# Mutating a minibinder against a bacterial DUF86 protein

The starting design is a 64-residue minibinder that lies against a largely helical surface of a bacterial DUF86 domain-containing protein, possibly a single domain of it. All structures and binding changes here come from computation, not from experiments.

Target: MVLKQEIISERLKEMDTVLEELSLYRDKSPEDLKASLSMRWTVERGLIALANLVFDAADHILSGHFGVYSDTYEDTLQQLRDKGVVSQSLYQKIKGLGGLRNILVHDYLKVDLTELQRNLLKAFEVFPAFSSEIQQWLKTVA

Starting binder: MTEEEIRRKFYNKLNEGAKAMDALKEAYIKEYGKEPSASEFFGLDYTDEMEEILFKLYKKYILK

Computed backbone of the complex, before any changes:
């Protein structure tokens, strides 16, 4: 497989779009999310989309540039750090992303809304940082 | 089994989602007598420290 930088750029642009939509819910409390199923679903679906975009970009980078394949979310993120694509600092902030995605996709009835809201707030730090470090890494391979 | 093989099995367990949460939560309660914080268990607040706690619980209560 060959790295196609436009695929990564499209994923990062979509992350920005999702974050813009999620920003409309930034000041919503867990009680607000409990009272509005449509808000809750939008927040849940937005976080799922962000996680999927990270793993899509990571899988393309690892397979297309490094020829590496991983069968777990945790190993994917470790490989991204080990190959120097993301910093140790960012890795620490995203290492739980696979678990988050799995809970939101497979166990929506078990979602704690206080924890959902906390993860929403953290997303506004974490995903822009991911986008920035991927863009910096792309410059090193050009 | 090597430590690396055990950790890989642990990561595969974490990728089961609900099954992993339930099994590790039960192990945590058995070990510490209280429920864990859900945000520290998974998600963007998950840390190396929590991962090592869960890895030890995995080895003690879940690994065959």
């Amino acid at each position: 497989m060959v790295l196609k930088q436009e695929i990564i750029s499209e994923r990062l642009k979509e992350m920005d779009t999702v974050l813009e939509e999620l920003s409309l819910y930034r000041d919503k409390s867990p009680e607000d999310l409990k009272a509005s199923l449509s808000m809750r679903w939008t927040v849940e679906r937005g976080l799922i989309a962000l996680a999927n975009l990270v793993f899509d970009a990571a899988d393309h980078i690892l397979s297309g540039h490094f020829g590496v394949y991983s069968d777990t979310y945790e190993d994917t993120l470790q490989q991204l750090r080990d190959k120097g694509v993301v910093s140790q600092s960012l890795y620490q902030k995203i290492k739980g992303l696979g678990g988050l995605r799995n809970i939101l996709v497979h166990d929506y009835l078990k979602v704690d809304l206080t924890e959902l809201q906390r993860n929403l707030l953290k997303a506004f730090e974490v995903f822009p940082a991911f986008s920035s470090e991927i863009q910096q890494w792309l410059k090193t391979v050009a | 089994m090597t430590e690396e093989e055990i950790r890989r099995k642990f990561y595969n367990k974490l990728n089961e989602g609900a099954k992993a949460m339930d099994a590790l939560k039960e192990a945590y309660i058995k070990e510490y007598g209280k429920e864990p914080s859900a945000s520290e268990f998974f998600g963007l607040d998950y840390t190396d420290e929590m991962e090592e706690i869960l890895f030890k619980l995995y080895k003690k209560y879940i690994l065959k």

The binder's first helix rests on the target's Asp71 to Glu74 and Gln78, and its second reaches Ile103, Asp107 and Lys110. A binder loop, including Phe42 to Tyr46, crosses the target's Gly96 and Gly99 and extends to Glu115, Lys122 and Val126. From the third helix, the binder's Asp48 and Glu51 form salt bridges with the target's Lys95. Each round mutates the best design so far.

## Round 1: F42H

Is the F42H variant expected to bind more tightly than the starting design?

Prediction: No, about as tightly.

In the binder's loop, Phe42 lies against the target's Gly99. Histidine keeps that contact, reaches Ile103 and hydrogen-bonds to Glu115. However, the binder's Ala38 and the backbone of Ser39 lose their contacts with Glu115, so gains and losses may cancel. The starting design stays.

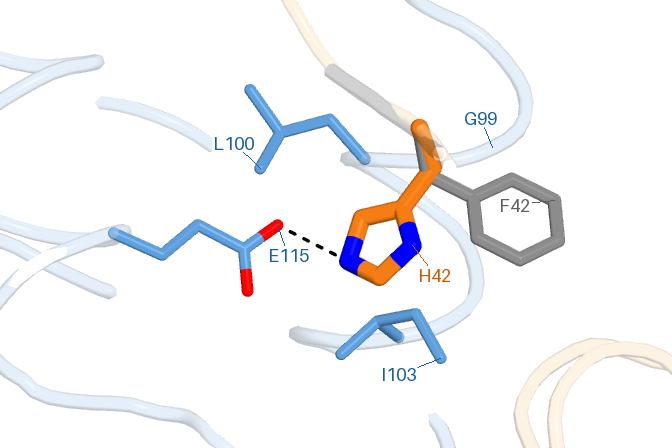
F42H beside the target's Gly99, Leu100, Ile103 and Glu115, with the old side chain gray, the new one orange and target residues blue. These views use one predicted model apiece and draw its polar contacts as dashes; the text goes by what most predictions agree on, which may be fewer bonds.

## Round 2: N15E + S37Y + F42N

Does N15E + S37Y + F42N reduce the binder's modelled hold on the target?

Prediction: Yes, the hold is reduced.

The binder's Asn15, in the first helix, hydrogen-bonds to the target's Tyr73 backbone and Glu74. In the loop, Ser37 only brushes target Glu115, and Phe42 covers Gly99. The variant cannot be placed reliably, so its contacts are unknown. A longer acid near Glu74 or the missing ring could be responsible. The mutations are dropped.

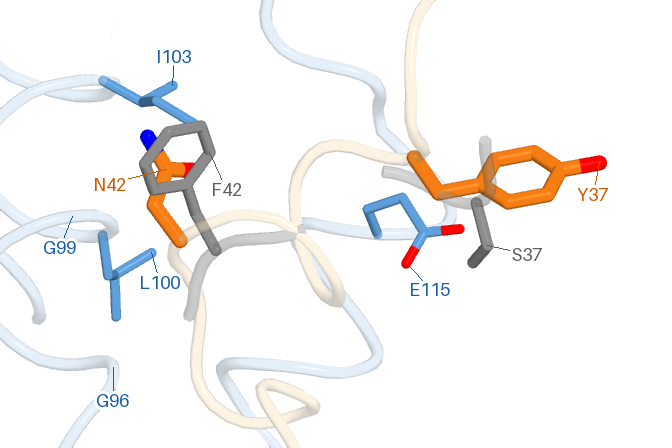
F42N and S37Y near the target's Gly96, Gly99, Ile103 and Glu115.

## Round 3: N12K + L44F

Does N12K + L44F push the predicted affinity up or down?

Prediction: Up.

In the binder's first helix, Asn12 hardly reaches the target's Asp71, whereas lysine forms a salt bridge with it. In the loop, Leu44 touches the target's Lys122 and Val126. Phenylalanine adds Leu97, Leu100, Asn119, Ala123 and Phe127, filling a largely hydrophobic pocket while keeping the backbone hydrogen bond to Asn119. Either mutation could supply the gain, and both are carried forward.

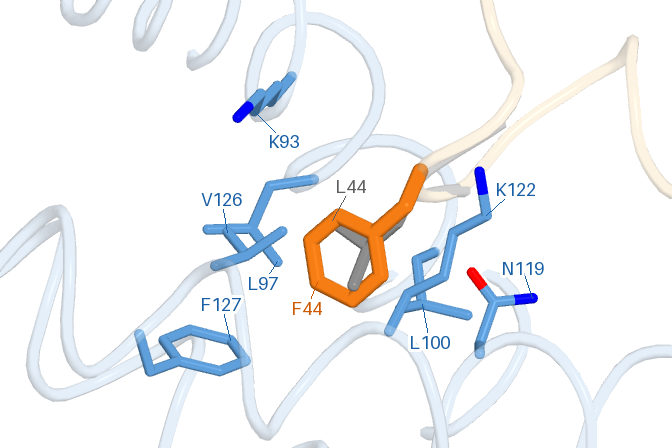
L44F among the target's Leu97, Leu100, Lys122, Val126 and Phe127.

## Round 4: Y11F + K12H + E51L

Is the computed effect of Y11F + K12H + E51L on affinity positive, negative or null?

Prediction: Strongly negative.

Phenylalanine lacks the hydroxyl with which the binder's Tyr11 can hydrogen-bond to target Gln78. Histidine, shorter and mostly neutral, is a poor replacement for Lys12 opposite target Asp71, and leucine cannot reproduce Glu51's salt bridge with target Lys95. These are plausible causes, but no dependable structure emerges and they cannot be separated. None is kept.

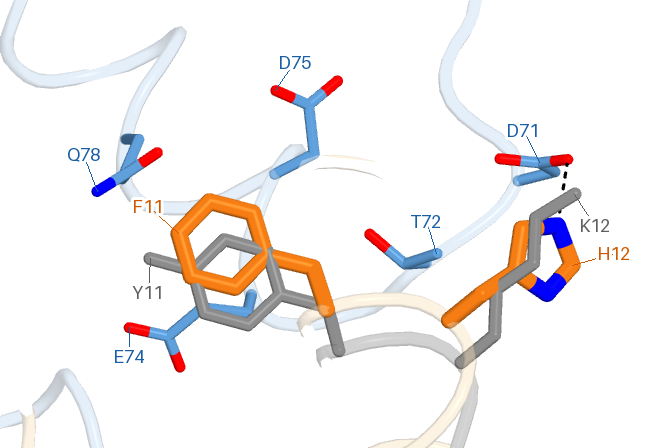
Y11F and K12H near the target's Asp71, Thr72, Glu74 and Gln78.

## Round 5: F44S + D48P

Should the F44S + D48P variant bind more tightly than the best design so far?

Prediction: No, far less tightly.

Serine is too small and polar to fill the pocket occupied by the binder's Phe44. Proline cannot replace Asp48's bonds to the target's Gln92 and Lys95, and may distort the third helix. The variant's placement is uncertain, so either explanation remains possible. Both mutations are discarded.

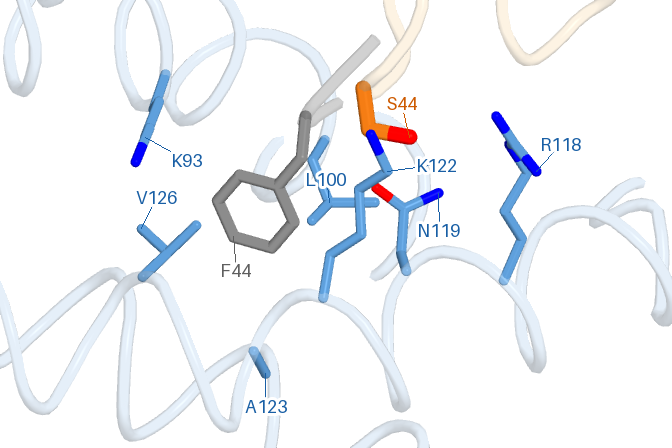
F44S, laid onto the earlier design's pose, near the target's Leu100, Asn119, Lys122 and Val126.

## Round 6: M21Y

Does M21Y loosen the predicted hold on the target?

Prediction: No, the hold becomes firmer.

Met21, in the binder's second helix, leans on the target's Ile103. Tyrosine also covers Gly99, where the absence of a side chain leaves room for a flat ring. That wider coverage seems to outweigh the binder's Asn15 slipping from target Thr72 and Tyr73. M21Y is carried forward.

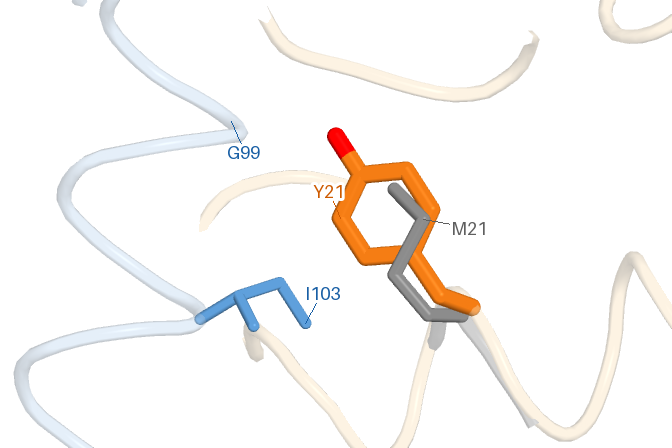
M21Y beside the target's Gly99 and Ile103.

## Round 7: A18G

Which way does A18G move the modelled affinity?

Prediction: Neither direction, it seems.

Ala18, in the binder's second helix, now only grazes the target's Ile103. Glycine makes a backbone hydrogen bond to target Asp107, and the binder's Asn15 regains contact with Thr72 and Tyr73. Glycine's tendency to destabilize helices may offset these additions. Alanine stays.

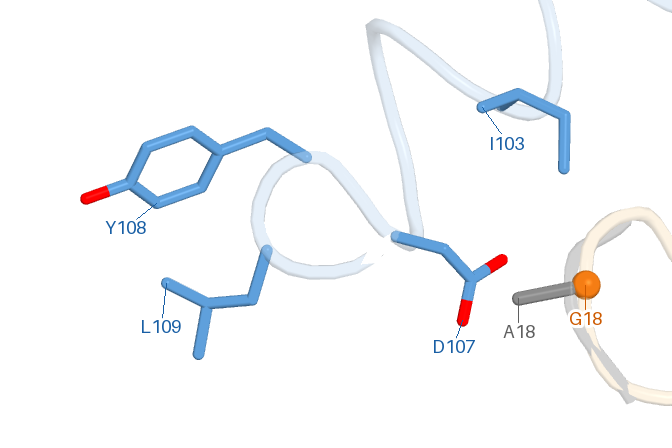
A18G near the target's Ile103, Asp107, Tyr108 and Leu109.

## Round 8: N15Y + S39L + Y46T

Does N15Y + S39L + Y46T have a positive, negative or null effect on predicted affinity?

Prediction: Negative, by a wide margin.

The binder's Asn15 sits loosely between the target's Thr72 and Asn102, where tyrosine may be too bulky. Leucine adds a greasy group where Ser39 meets target Glu115, and threonine removes the Tyr46 ring lying over target Lys95 and Gly96. Without a trustworthy structure, no single mutation can be blamed. All are dropped.

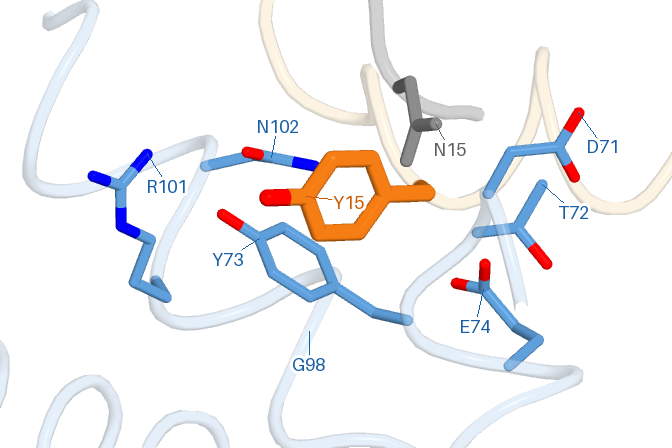
N15Y, laid onto the earlier design's pose, near the target's Thr72, Tyr73, Glu74 and Asn102.

## Round 9: F44W

Is the F44W variant modelled to bind more tightly than the best design so far?

Prediction: No, much less tightly.

Tryptophan keeps most of the pocket contacts of the binder's Phe44, trades target Ala123 for Lys93 and hydrogen-bonds to Asn119. Around it the loop's contacts shift: Gly43 loses its backbone hydrogen bond to target Gly96, and Ser39 loses contact with Glu115, although Phe42 gains a backbone bond to Leu100. The larger ring probably fits only by displacing its neighbours. Phenylalanine stays.

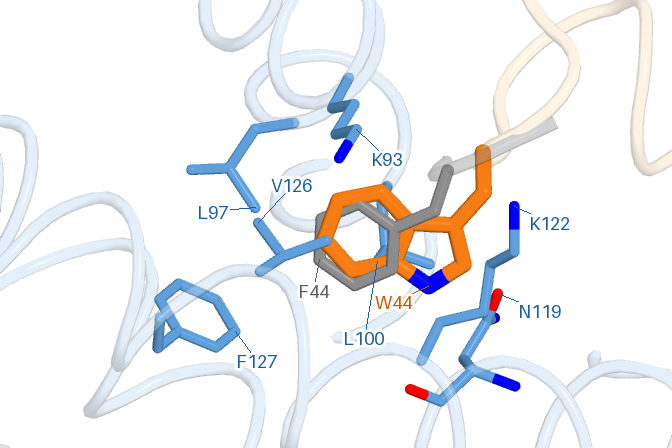
F44W among the target's Lys93, Leu97, Leu100, Asn119 and Phe127.

## Round 10: Y11R

Does Y11R weaken the binder's computed grip?

Prediction: Yes, the grip weakens.

The binder's Tyr11 rests on the target's Thr72, Glu74 and Gln78. Arginine still hydrogen-bonds to Gln78 and adds a salt bridge with Asp75, but it loses the packing against Gln78 and brings positive charge close to Lys95. Repulsion and the missing ring may cost more than the bridge provides. Tyrosine stays.

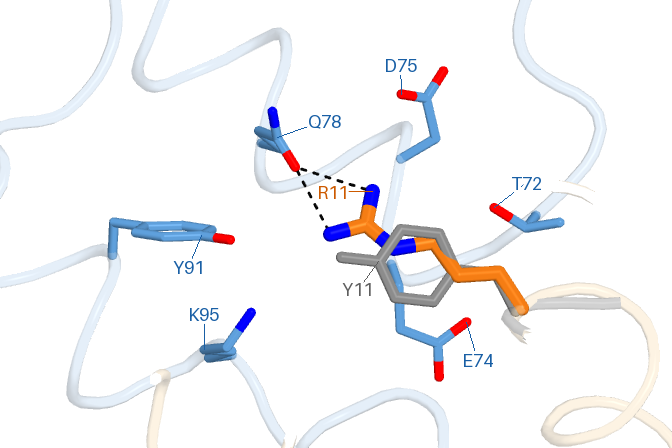
Y11R near the target's Glu74, Asp75, Gln78 and Lys95.

## Round 11: Y21H

Does the expected affinity rise or fall with Y21H?

Prediction: It falls.

Like the original methionine, histidine at binder position 21 touches the target's Ile103 without covering Gly99. The binder's Asn15 recovers its contacts with target Thr72 and Tyr73, but evidently this does not compensate. Both comparisons suggest that spanning Gly99 and Ile103 matters. Tyr21 stays.

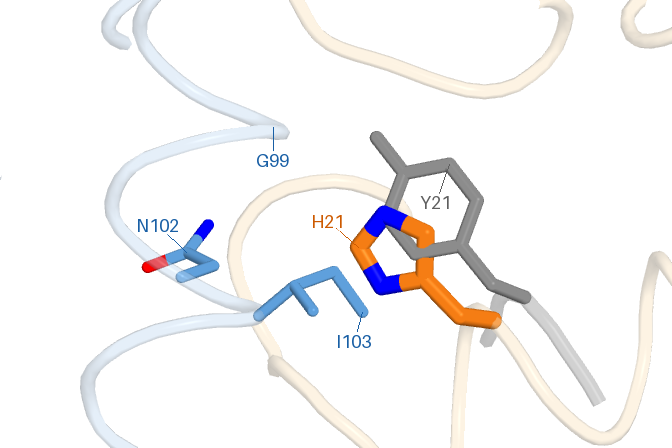
Y21H beside the target's Gly99, Asn102 and Ile103.

## Round 12: N15D

Is the modelled effect of N15D on affinity positive, negative or null?

Prediction: Positive.

The binder's Asn15 makes only glancing contacts. Aspartate, similar in size, settles against the target's Thr72 and Tyr73 and hydrogen-bonds to the Tyr73 backbone, while the binder's Lys12 gains contact with Thr72. A carboxylate may accept that bond more strongly, which could matter because asparagine regains similar contacts in other variants without benefit. N15D is carried forward, although the binder's Glu51 now lies near the like-charged target Glu74.

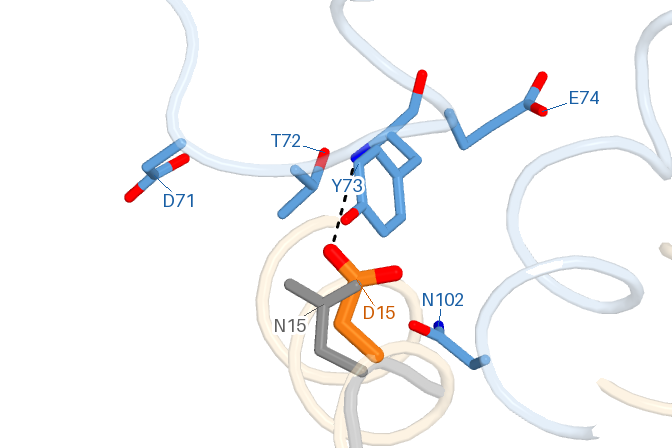
N15D near the target's Thr72, Tyr73, Glu74 and Asn102.

## Round 13: E51A

Is tighter binding than the best design so far predicted for E51A?

Prediction: No, binding is looser.

Alanine removes the binder's negative charge near target Glu74, but also its salt bridge with Lys95, which it scarcely reaches. The binder's Asp48 loses its packing against that lysine too. The attraction appears to be worth more than the repulsion costs, and Glu51 stays.

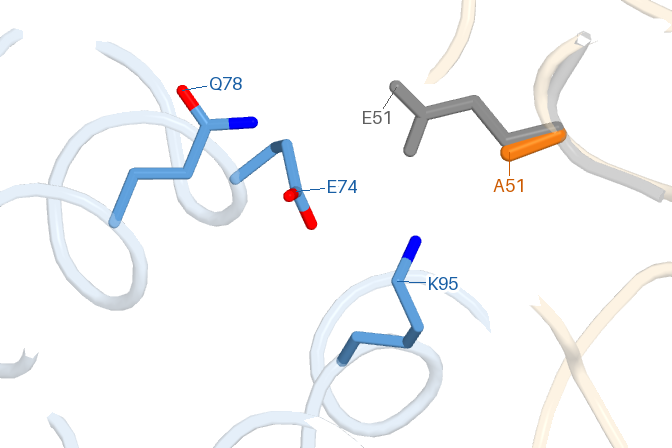
E51A near the target's Glu74, Gln78 and Lys95.

## Round 14: E51T

Does E51T reduce how well the binder is expected to hold on?

Prediction: Yes, the hold is greatly reduced.

Threonine likewise gives up the salt bridge from binder position 51 to the target's Lys95. The contacts do not explain why it fares worse than alanine, though its branched side chain is generally less suited to a helix. Glu51 again stays.

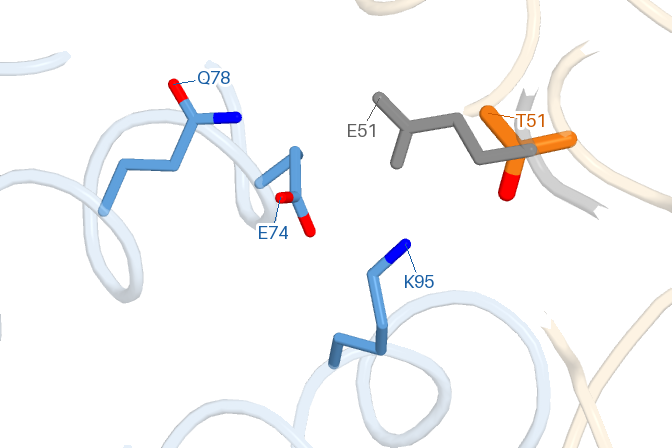
E51T near the target's Glu74, Gln78 and Lys95.

## Round 15: I6A + K13Y + F42H

Does I6A + K13Y + F42H send the computed affinity up or down?

Prediction: Up.

Positions 6 and 13, in the binder's first helix, have no consistent target contact before or after. His42 keeps the target's Gly99 and Ile103, gives up Leu100 and hydrogen-bonds to Glu115, while the binder's Ser39 loses its backbone bond there. F42H alone makes little difference in round 1, in a different background, so the source of this gain is unclear. All three mutations are carried forward.

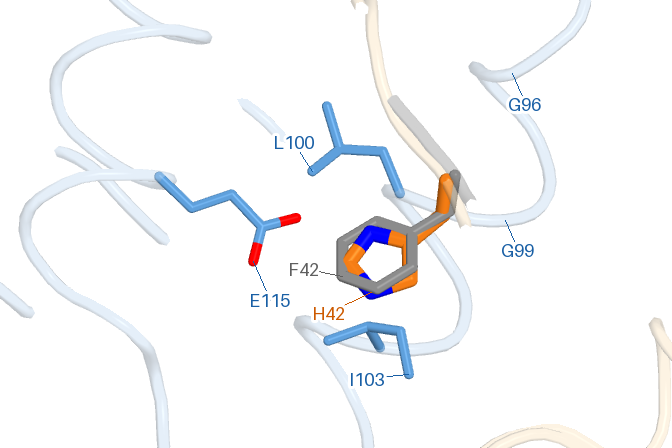
F42H near the target's Gly99, Leu100, Ile103 and Glu115.

## Round 16: D45S + E51D

Is the predicted effect of D45S + E51D positive, negative or null?

Prediction: Negative.

Serine removes the salt bridges from the binder loop's Asp45 to the target's Arg118 and Lys122. Asp51 keeps its charge and touches target Lys95 but no longer forms the bridge, presumably because it is shorter. The binder's His42 also loses its bond to target Glu115, while Ser39 regains one. Either mutation could explain the decline, and neither is kept.

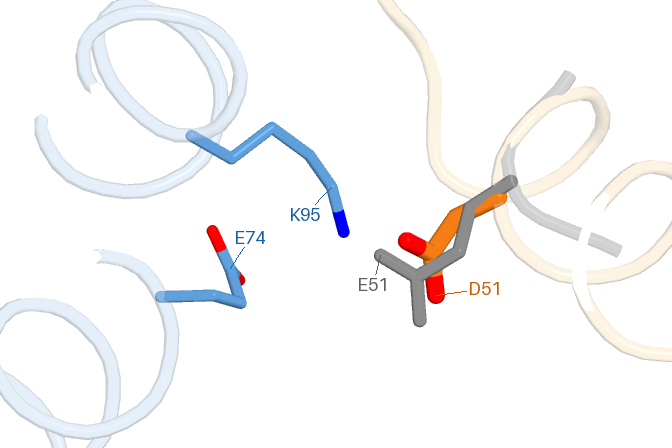
E51D near the target's Glu74 and Lys95.

## What the target wants from a binder

The best design overall comes from round 15 and carries I6A + N12K + K13Y + N15D + M21Y + F42H + L44F. Its interface is modelled with confidence, and it is predicted to bind far better than the starting design.

Final binder: MTEEEARRKFYKYLDEGAKAYDALKEAYIKEYGKEPSASEFHGFDYTDEMEEILFKLYKKYILK

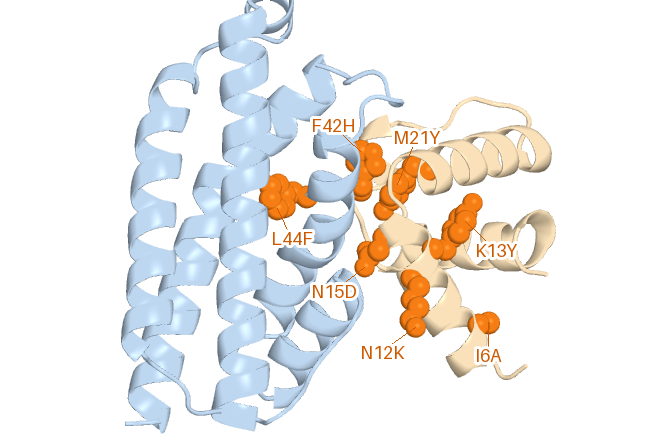
The final complex, with the target pale blue, the binder pale orange and the side chains that differ from the start as orange spheres.

The predictions favor rings of suitable size at the centre of the interface. The binder's Phe44 fills the pocket around the target's Leu97, Leu100, Val126 and Phe127, and Tyr21 spans Gly99 and Ile103. Binder position 42 accepts phenylalanine or histidine. Tyr46 covers target Lys95 and Gly96, although it is never tested alone.

On the first helix, they favor Tyr11 against target Gln78 and a short acid, Asp15, at the Tyr73 backbone. Glu51 appears to need both charge and reach to pair with target Lys95. The binder's Lys12, Asp45 and Asp48 also face opposite charges, at Asp71, Arg118 with Lys122, and Lys95 respectively, but their support comes only from combined mutations.

The predictions argue against tryptophan at binder position 44, arginine at 11, histidine at 21, and short uncharged residues at 51. An extra hydrogen bond or salt bridge seems to offer little when it comes at the expense of the surrounding fit.